Q: A strand phenylalanine lies at the heart of the site in question, with binder side chains gathered over it. The target is a CAP domain-containing protein from the bacterium Robertkochia; the CAP family takes its name from cysteine-rich secretory proteins, antigen 5 and pathogenesis-related 1. The binder is a nanobody. Here are both chains, each numbered straight along the sequence as shown, not by an antibody scheme.

Target: MNAPIFKDTVRLCFLSMLGCILFSCSPDPGEELYVPHAEVVTDLQSEVFELINAHRDSLGLNPLTNLDLAYLKAEEHTEYMIASGKVSHDFFYDREAYLVAHADAEQVAENVAFAFSTAKGVVKAWLESPSHKSIIEGDFSHASICAMKGSDGSYFYTHLFIKK

Starting binder: QVKLEESGGGSVQAGGSLRLSCAASGHISSLGMWGWFRQVPGKEREGVARIVTSTGGTWYADSVRDRFTISQDNAKNTVYLQMNSLKLEDTAIYYCTLLYNSLSNPGDIVNVWGQGTQVTVSS

Structure prediction before any mutation:
């Protein structure tokens, strides 16, 4: 059983403070995003998407179509994982609620991964894990995958699956 | 299952230095990431530093950048945190972590935490 290692709640301790020394009175830019030089790896994302749909096709399942609002949520979570150094489903309920409210989602599921530098590697690893495979083969209509590489060489993945 | 054993904590005066160590027992995959987190009692844990095992790439929280250095010895399955120029606000329980892909089920991510070691900085 995967332990409740993900029970640590990350609140908003990400930031937001401040009254500072008034050295230069520059206003806070109003954004507290401090992502350590993470970048989307577009080719990697596309290849994962294609491999997952090829796998589904081999089983006679419908192809999954990208959903822009889900991609946005996958990207936000991937940035969170890179910044925190955690691989987790933290805040999944919030992502699900958003997609239900704004994308008419009936069901949402999520696979996450880290460290794999190739699409074939991460997809193979997910398919060798029964719980992740069950999601990949599930009754969904849409999916969105974000893959990012941090400046430290770490790779992180969030794959959201949506039934509309 | 991998276990982590931390050492090197203790008490030091502000401006001083400490070196934390954390050793993993057992076999881990080459695709992993060491981390140090800290927690002041009653507050949320916060990330301090991390190092990717395969590349040696590092990340530091802004509050410790340029004062703390994370390093690894892969031959000994050990990570270190050198803490210099310690401040009162560095007082916390420090946890090492190891994140790696399971050798038995490669899609499953294992996130292991040490027991924590106290660092106390006094004026």
């Amino acid at each position: 059983m995967n332990a409740p290692i993900f029970k640590d709640t990350v609140r908003l301790c990400f930031l937001s403070m401040l009254g500072c020394i008034l050295f230069s009175c520059s206003p806070d830019p109003g954004e507290e995003l401090y992502v350590p030089h993470a970048e989307v790896v577009t080719d990697l994302q596309s290849e994962v998407f294609e491999l997952i749909n090829a796998h589904r096709d081999s089983l006679g399942l419908n192809p999954l179509t990208n959903l822009d609002l889900a991609y946005l949520k996958a990207e936000e979570h991937t940035e969170y994982m890179i910044a925190s150094g955690k691989v987790s489903h933290d805040f999944f309920y919030d992502r699900e609620a958003y997609l239900v409210a704004h994308a008419d989602a009936e069901q949402v599921a999520e696979n996450v991964a880290f460290a794999f530098s190739t699409a074939k590697g991460v997809v193979k690893a997910w398919l060798e894990s029964p719980s992740h495979k069950s999601i990949i083969e599930g009754d969904f209509s849409h999916a969105s995958i974000c893959a990012m590489k941090g400046s430290d060489g770490s790779y992180f993945y969030t794959h959201l699956f949506i039934k509309k | 299952q991998v276990k982590l054993e931390e050492s090197g904590g203790g008490s030091v005066q502000a401006g001083g230095s400490l070196r934390l160590s954390c050793a993993a027992s057992g076999h881990i995959s080459s695709l992993g990431m060491w981390g140090w987190f800290r927690q002041v009692p009653g507050k949320e844990r916060e990330g301090v530093a991390r190092i990717v095992t395969s590349t040696g790439g590092t990340w530091y929280a802004d509050s410790v950048r340029d004062r703390f250095t994370i390093s690894q010895d892969n031959a000994k399955n050990t990570v270190y945190l050198q803490m210099n120029s310690l401040k009162l606000e560095d007082t916390a329980i420090y946890y090492c972590t190891l994140l790696y892909n399971s050798l038995s089920n490669p899609g499953d991510i294992v996130n292991v935490w040490g027991q924590g070691t106290q660092v106390t900085v006094s004026s």

Which phenylalanine is it, and what surrounds it?

A: It is the target's Phe114. In the starting model, the binder's Met33, Leu99 and Ile109 rest against it, and the side chain of Asn101 hydrogen-bonds to its backbone. Towards one edge, the binder's Arg50 forms a salt bridge with the target's Asp152, while Trp59 leans on the target's Pro36. Structures and outcomes here all come from a computational model; they are plausible, but nobody has checked them by experiment.

Q: Take the third CDR loop (CDR3) first, where Gly107 becomes tyrosine. Assuming the G107Y variant were built, would it beat the parent at binding the target?

A: Probably not; it is predicted to fall short. In the parent, Gly107 pairs with the target's Ala125 through a backbone-to-backbone hydrogen bond. With Tyr107 the model finds no placement it trusts, so there are no new contacts to read. Glycine has no side chain, and the likely problem is the bulk of a tyrosine at a spot where the two backbones meet. The starting design remains the parent.

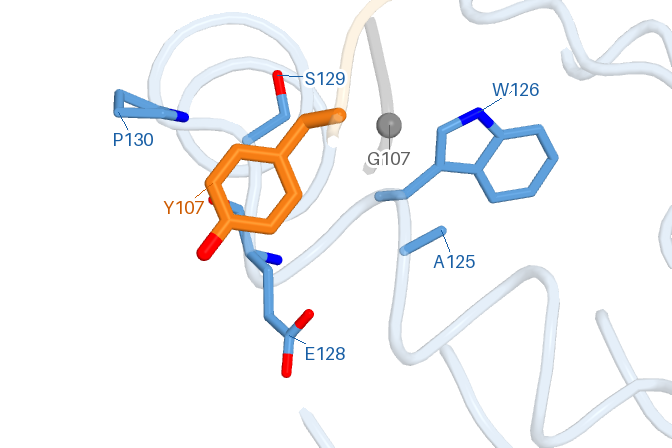
Close-up of G107Y, with the old side chain in gray, the new one in orange and the target's Ala125, Trp126, Glu128, Ser129 and Pro130 in blue. Each close-up shows one of several predicted models, with close polar atoms joined by dashes; the description keeps to bonds found in a majority of the models.

Q: The second trial moves to CDR2, where Ser54 becomes arginine. Would S54R help or hurt the interaction with the target?

A: Hurt, by the model's estimate. Ser54 makes no lasting contact with the target, so no bond is being given up. Arg54 leaves the model unsure how the binder sits. The contacts don't say why; a long, charged side chain is simply a large change from a small serine. The parent is unchanged.

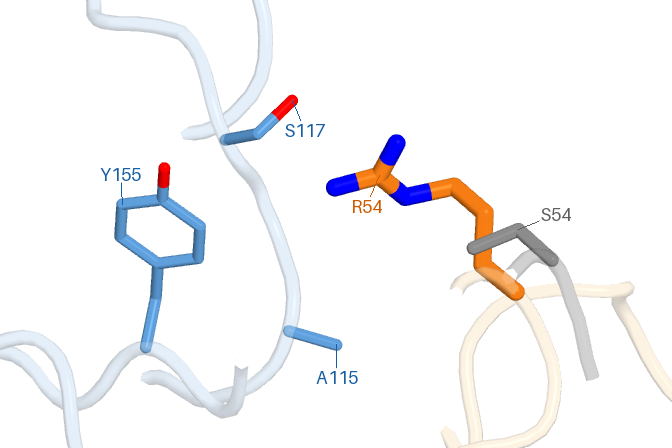
Close-up of S54R, with the target's Ala115, Ser117 and Tyr155 drawn.

Q: Back in CDR3, Asn111 is replaced by methionine. Would it be possible for you to tell me how binding shifts, if at all, with the N111M variant?

A: It shifts downward, according to the prediction. Asn111 only grazes the target's Ile5 in the parent. A greasy methionine beside an isoleucine might sound like a fair match, yet the model can't place the variant reliably, and the old contact is too slight to explain the loss. The parent stays as it was.

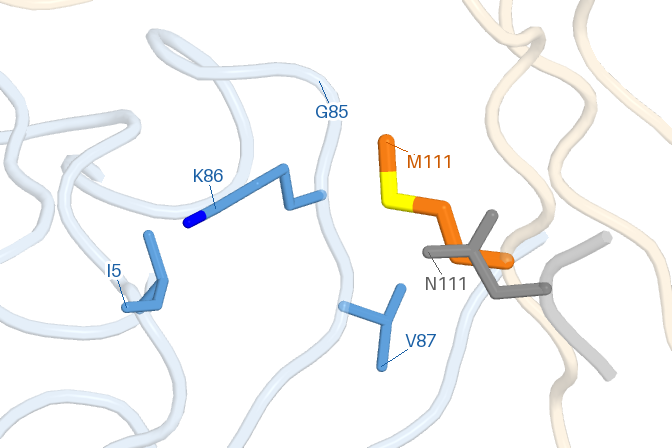
Close-up of N111M, with the target's Ile5, Gly85, Lys86 and Val87 drawn.

Q: At the far end of CDR2, Trp59 becomes tyrosine, one aromatic for another. Does W59Y make this binder stickier to the target?

A: Yes, stickier, as modelled. Trp59 rests on the target's Pro36 alone, whereas Tyr59 covers both Pro36 and Tyr34 after the binder settles into a somewhat different pose. The smaller ring may suit this patch better, keeping an aromatic face for the proline and tyrosine. W59Y is carried forward, and the parent now has Tyr59.

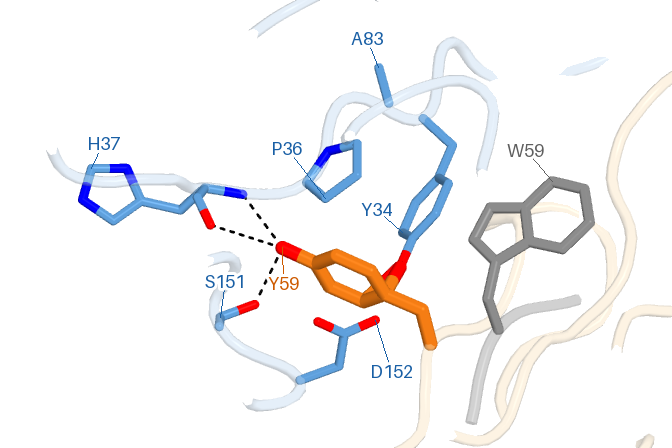
Close-up of W59Y, with the target's Tyr34, Pro36, His37, Ala83, Ser151 and Asp152 drawn.

Q: With Tyr59 in place, S54R is tried again. Classify its effect on binding to the target as increased, decreased, or unchanged.

A: Decreased, and the predicted drop is large this time. Ser54 still has no steady partner on the target, and Arg54 again leaves the model without a dependable pose. The new neighbour at position 59 hasn't made arginine welcome. As before, the contacts offer no clear reason. The parent keeps Ser54.

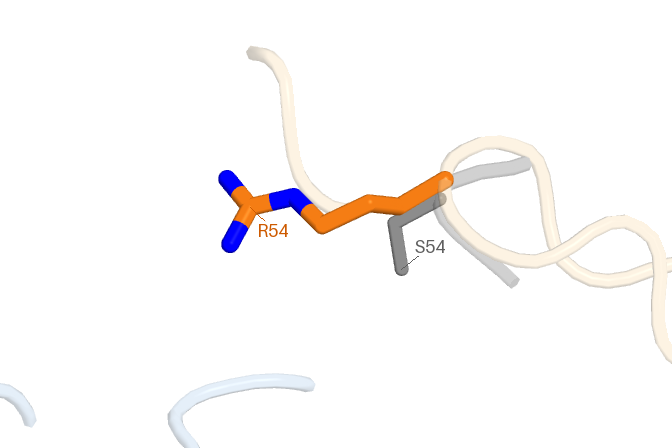
Close-up of S54R laid onto the earlier design's pose, with no target residue close enough to be drawn.

Q: Leu99, in CDR3, becomes threonine in this trial. Assuming the L99T variant were built, would it beat the parent at binding the target?

A: Probably not; the model expects it to fall short. Leu99 sits firmly against the target's Val87 and Phe114. Thr99 merely brushes the same two residues, and the pose moves. Threonine is smaller and more polar, so it probably fills this greasy spot less well. Leu99 stays.

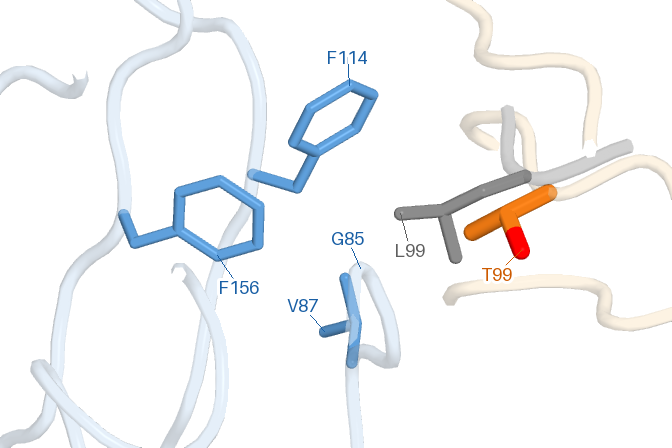
Close-up of L99T, with the target's Gly85, Val87, Phe114 and Phe156 drawn.

Q: In CDR1, Leu31 becomes tryptophan. Would L31W help or hurt the interaction with the target?

A: Hurt, and badly, in the prediction. Leu31 nestles against the target's Phe116. A tryptophan could in principle stack there, but the model gives no believable pose for it. The likeliest reason is size: the indole is much bulkier than the leucine it replaces. The parent still has Leu31.

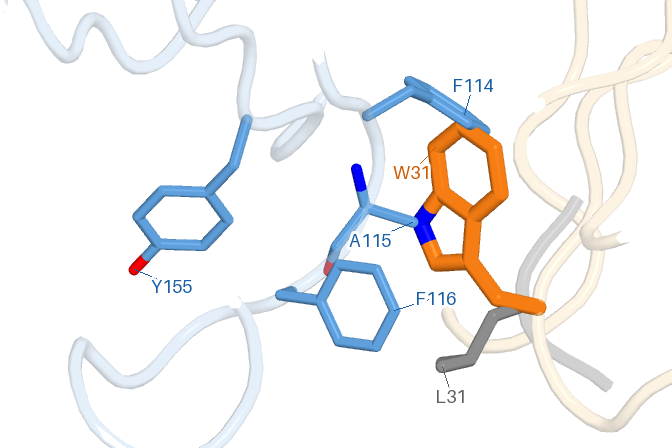
Close-up of L31W laid onto the earlier design's pose, with the target's Phe114, Ala115, Phe116 and Tyr155 drawn.

Q: Tryptophan appears again, now in CDR3 in place of Ile109. Would it be possible for you to tell me how binding shifts, if at all, with the I109W variant?

A: It shifts upward, with a large predicted gain. In the parent, Ile109 touches only the target's Val87. Trp109 lies against Val87, Phe114, Ala115 and Phe116, probably because its broad aromatic surface can cover more of this hydrophobic strand. The pose changes too: the binder's Phe37 now meets the target's Leu33 and Tyr34, and Gly47 forms a backbone-to-backbone hydrogen bond with Leu33. In exchange, Asn101 loses its hydrogen bond to the backbone of Phe114 and its contact with Phe116. I109W joins W59Y in the new parent.

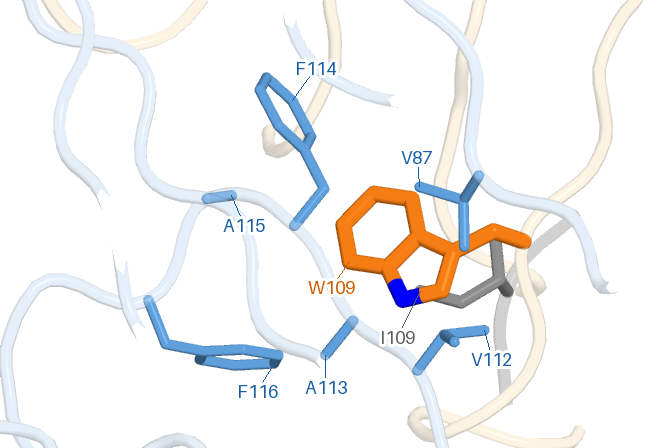
Close-up of I109W, with the target's Val87, Val112, Ala113, Phe114, Ala115 and Phe116 drawn.

Q: Now that Trp109 is there, L99T gets a second trial. Does it make this binder stickier to the target?

A: No, less sticky, the model predicts. Thr99 does find something new, a side-chain hydrogen bond to the backbone of the target's Gly85, and the binder's Asp108 gains one to His132. Thr99 still rests on Val87 but gives up Leu99's contact with Phe114. The lost greasy contact seems to cost more than the added hydrogen bonds return. Leu99 is kept.

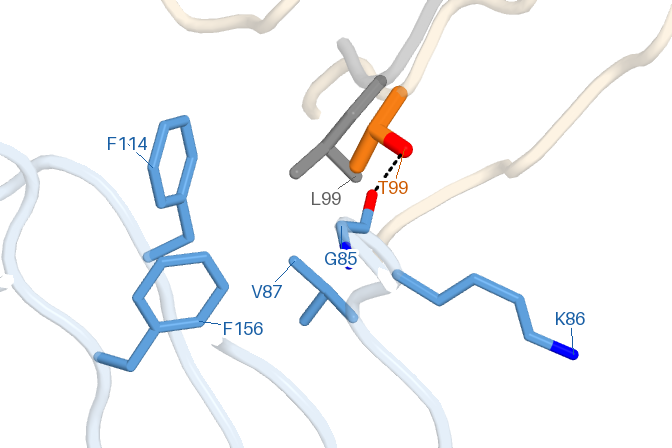
Close-up of L99T in the Trp109 parent, with the target's Gly85, Lys86, Val87, Phe114 and Phe156 drawn.

Q: Further along CDR3, Asn105 becomes leucine. Classify the effect of N105L on binding to the target as increased, decreased, or unchanged.

A: Increased, by a clear predicted margin. Oddly, the side chain's own contacts hardly differ: both Asn105 and Leu105 skim the target's Glu128, Ser129 and Pro130. Elsewhere, Asp108 picks up a hydrogen bond to His132, while Gly107 loses a backbone one to that same histidine and Phe37 lets go of Leu33. That mixed exchange doesn't settle where the gain comes from. The parent now carries W59Y, I109W and N105L.

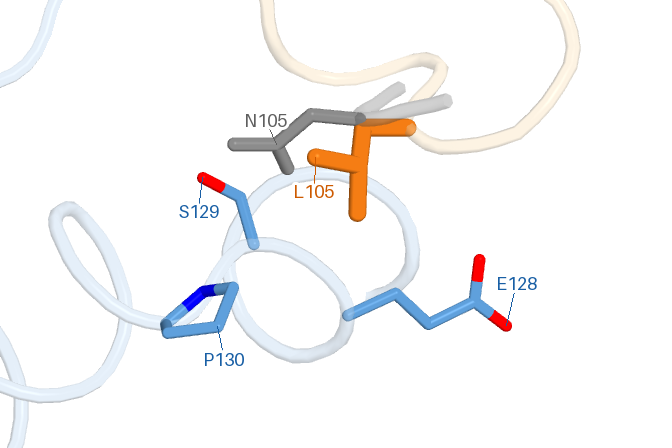
Close-up of N105L, with the target's Glu128, Ser129 and Pro130 drawn.

Q: Leu31 is edited again, this time to valine, which is only slightly smaller. Assuming the L31V variant were built, would it beat the parent at binding the target?

A: Probably not; it is predicted to come out behind. Leu31 rests on the target's Ala115 and Phe116, and Val31 holds on to neither, perhaps because it is too short. Asp108 also loses its hydrogen bonds to Ser129 and His132, and Met33 leaves Gly85. New contacts from Met33 to Phe156, Phe37 to Leu33 and Val52 to Asp152 don't make up for it. Leu31 remains in the parent.

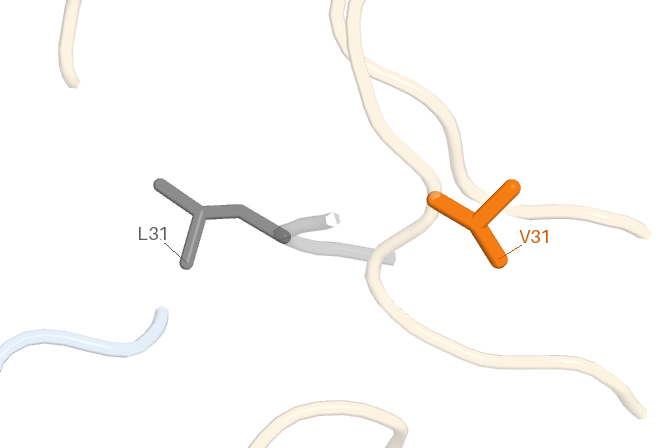
Close-up of L31V, with the old binder laid onto the new pose and no target residue close enough to be drawn.

Q: Asn111 is also revisited, now as aspartate, nearly the same shape but negatively charged. Would N111D help or hurt the interaction with the target?

A: Hurt, severely, if the model is right. In the current parent, Asn111 lies along the target's Lys86, and its side chain hydrogen-bonds to the backbone of Val87. A negative charge beside a lysine sounds attractive, yet no secure pose emerges. Asparagine's neutral amide may suit that backbone bond better than a charged group. The parent keeps Asn111.

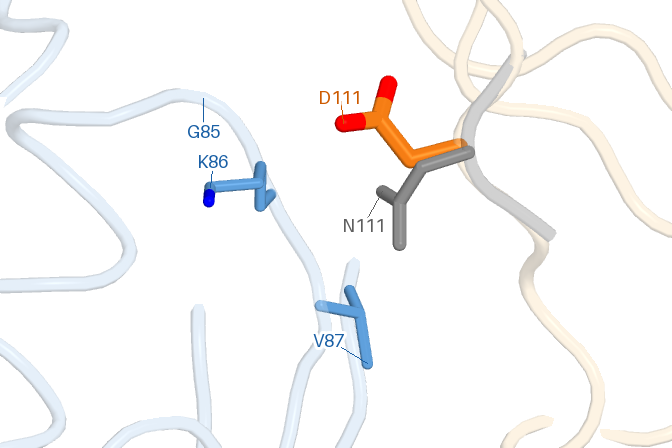
Close-up of N111D laid onto the earlier design's pose, with the target's Gly85, Lys86 and Val87 drawn.

Q: Position 31 comes up once more, with tyrosine. Would it be possible for you to tell me how binding shifts, if at all, with the L31Y variant?

A: It shifts downward, by a wide predicted margin. Leu31's hold on the target's Ala115 and Phe116 has no readable replacement, since the model can't decide where the variant sits. As with tryptophan here, the larger aromatic side chain is probably too big. Leu31 stays in the parent.

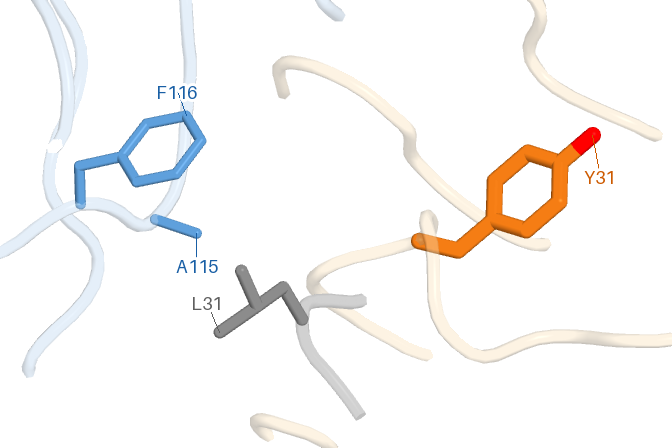
Close-up of L31Y laid onto the earlier design's pose, with the target's Ala115 and Phe116 drawn.

Q: What about tyrosine at position 99 instead? Does L99Y make this binder stickier to the target?

A: No, much less sticky in the prediction. Leu99 touches the target's Val87, Phe114 and Phe156, all hydrophobic. Tyr99 could offer a ring to the phenylalanines, but the modelled complex loses its definition. A side chain that is both larger and more polar than leucine probably doesn't fit among them. The parent is unaltered.

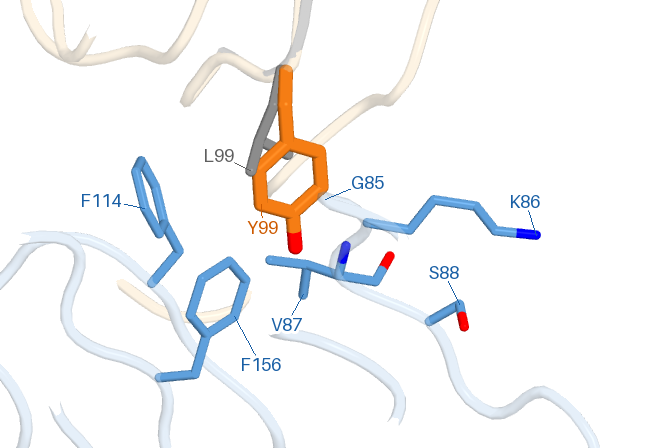
Close-up of L99Y laid onto the earlier design's pose, with the target's Gly85, Lys86, Val87, Ser88, Phe114 and Phe156 drawn.

Q: Suppose Tyr59 is cut back to glycine. Classify the effect of Y59G on binding to the target as increased, decreased, or unchanged.

A: Decreased, with a large predicted loss. Tyr59 lies over the target's Tyr34, Val35, Pro36 and Asp152, and its side chain hydrogen-bonds to the backbone of Val35. Gly59 keeps only a faint touch on Tyr34. The pose drifts, and Asp108 loses its hydrogen bond to Ser129. Without a side chain, glycine can't replace the ring's coverage. Tyr59 is retained.

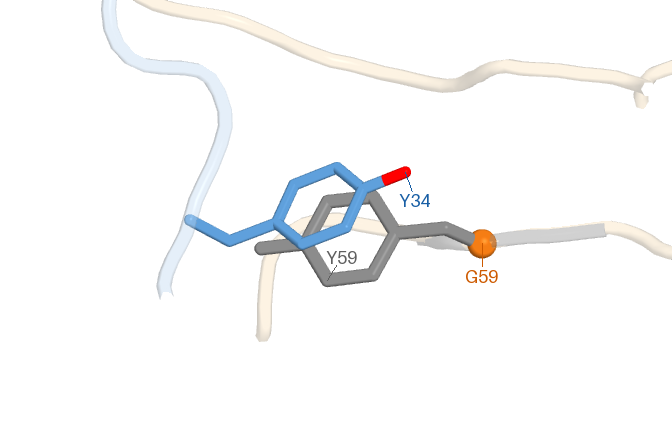
Close-up of Y59G, with the old binder laid onto the new pose and the target's Tyr34 drawn.

Q: In CDR1, Met33 becomes valine. Assuming the M33V variant were built, would it beat the parent at binding the target?

A: Probably not; it is expected to fall far short. Met33 reaches the target's Gly85 and Phe114, and the model has no trustworthy pose for Val33. Valine is hydrophobic too, so the shorter side chain is the likelier trouble. Met33 stays.

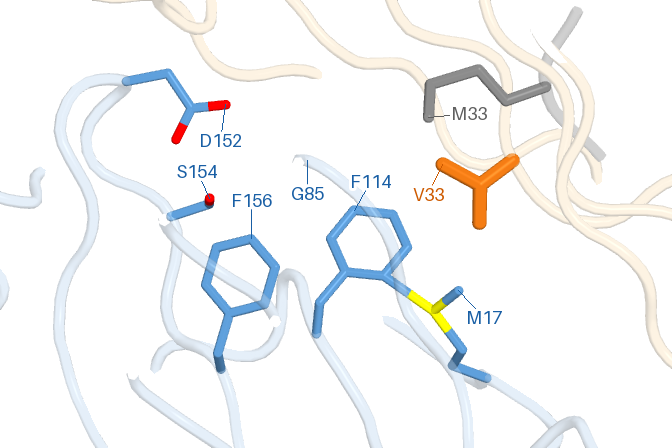
Close-up of M33V, with the target's Met17, Gly85, Phe114, Asp152, Ser154 and Phe156 drawn.

Q: Gly57, in CDR2, becomes serine, a small addition. Would G57S help or hurt the interaction with the target?

A: Hurt, and heavily, the model predicts. Gly57 only skims the target's Asp152, and the pose turns unreliable with Ser57. So slight a contact can't account for so large a fall, and the reason stays open. The parent keeps Gly57.

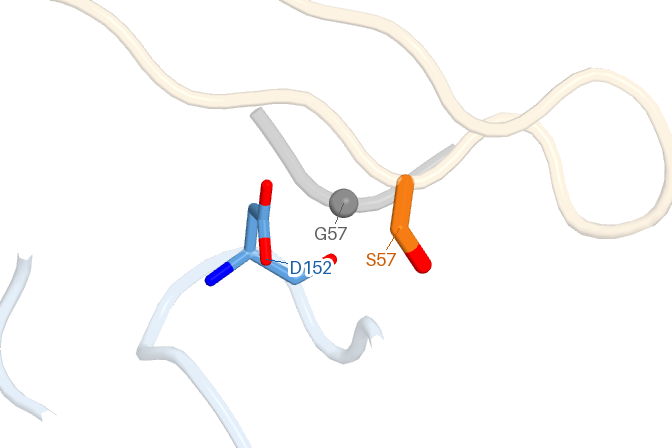
Close-up of G57S, with the target's Asp152 drawn.

Q: Which design stands as the overall best, then?

A: The one carrying W59Y, I109W and N105L, predicted to bind far better than the start.

Final binder: QVKLEESGGGSVQAGGSLRLSCAASGHISSLGMWGWFRQVPGKEREGVARIVTSTGGTYYADSVRDRFTISQDNAKNTVYLQMNSLKLEDTAIYYCTLLYNSLSLPGDWVNVWGQGTQVTVSS

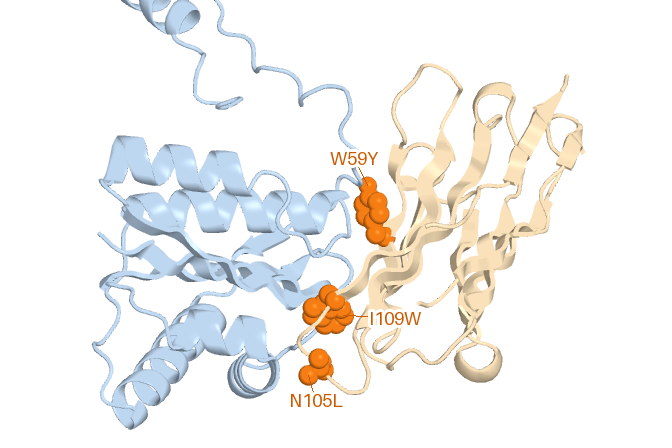
The whole final complex, with the target in pale blue, the binder in pale orange and the side chains that differ from the start as orange spheres.

Q: What does this target want from a binder?

A: The predictions favor a greasy centre with well-matched sizes. Over the target's Phe114 and its neighbours, they favor a broad tryptophan at 109, leucine at 99 and 31, and methionine at 33. Avoid threonine or tyrosine at 99; valine, tyrosine or tryptophan at 31; and valine at 33. More bulk is not better everywhere.

Around the target's Tyr34 and Pro36, position 59 wants an aromatic ring, with tyrosine favored over tryptophan and glycine a poor choice. Asparagine suits 111, beside Lys86 and Val87, where methionine and aspartate both lose. Leucine is favored at 105, though its contacts don't show why.

Some positions with little or no side-chain contact still resist change: keep glycine at 107 and 57, and avoid arginine at 54. Arg50, with its salt bridge to the target's Asp152, and Asp108, with hydrogen bonds to Ser129 and His132, look worth preserving, but neither was varied, so their importance is inferred from the modelled contacts alone.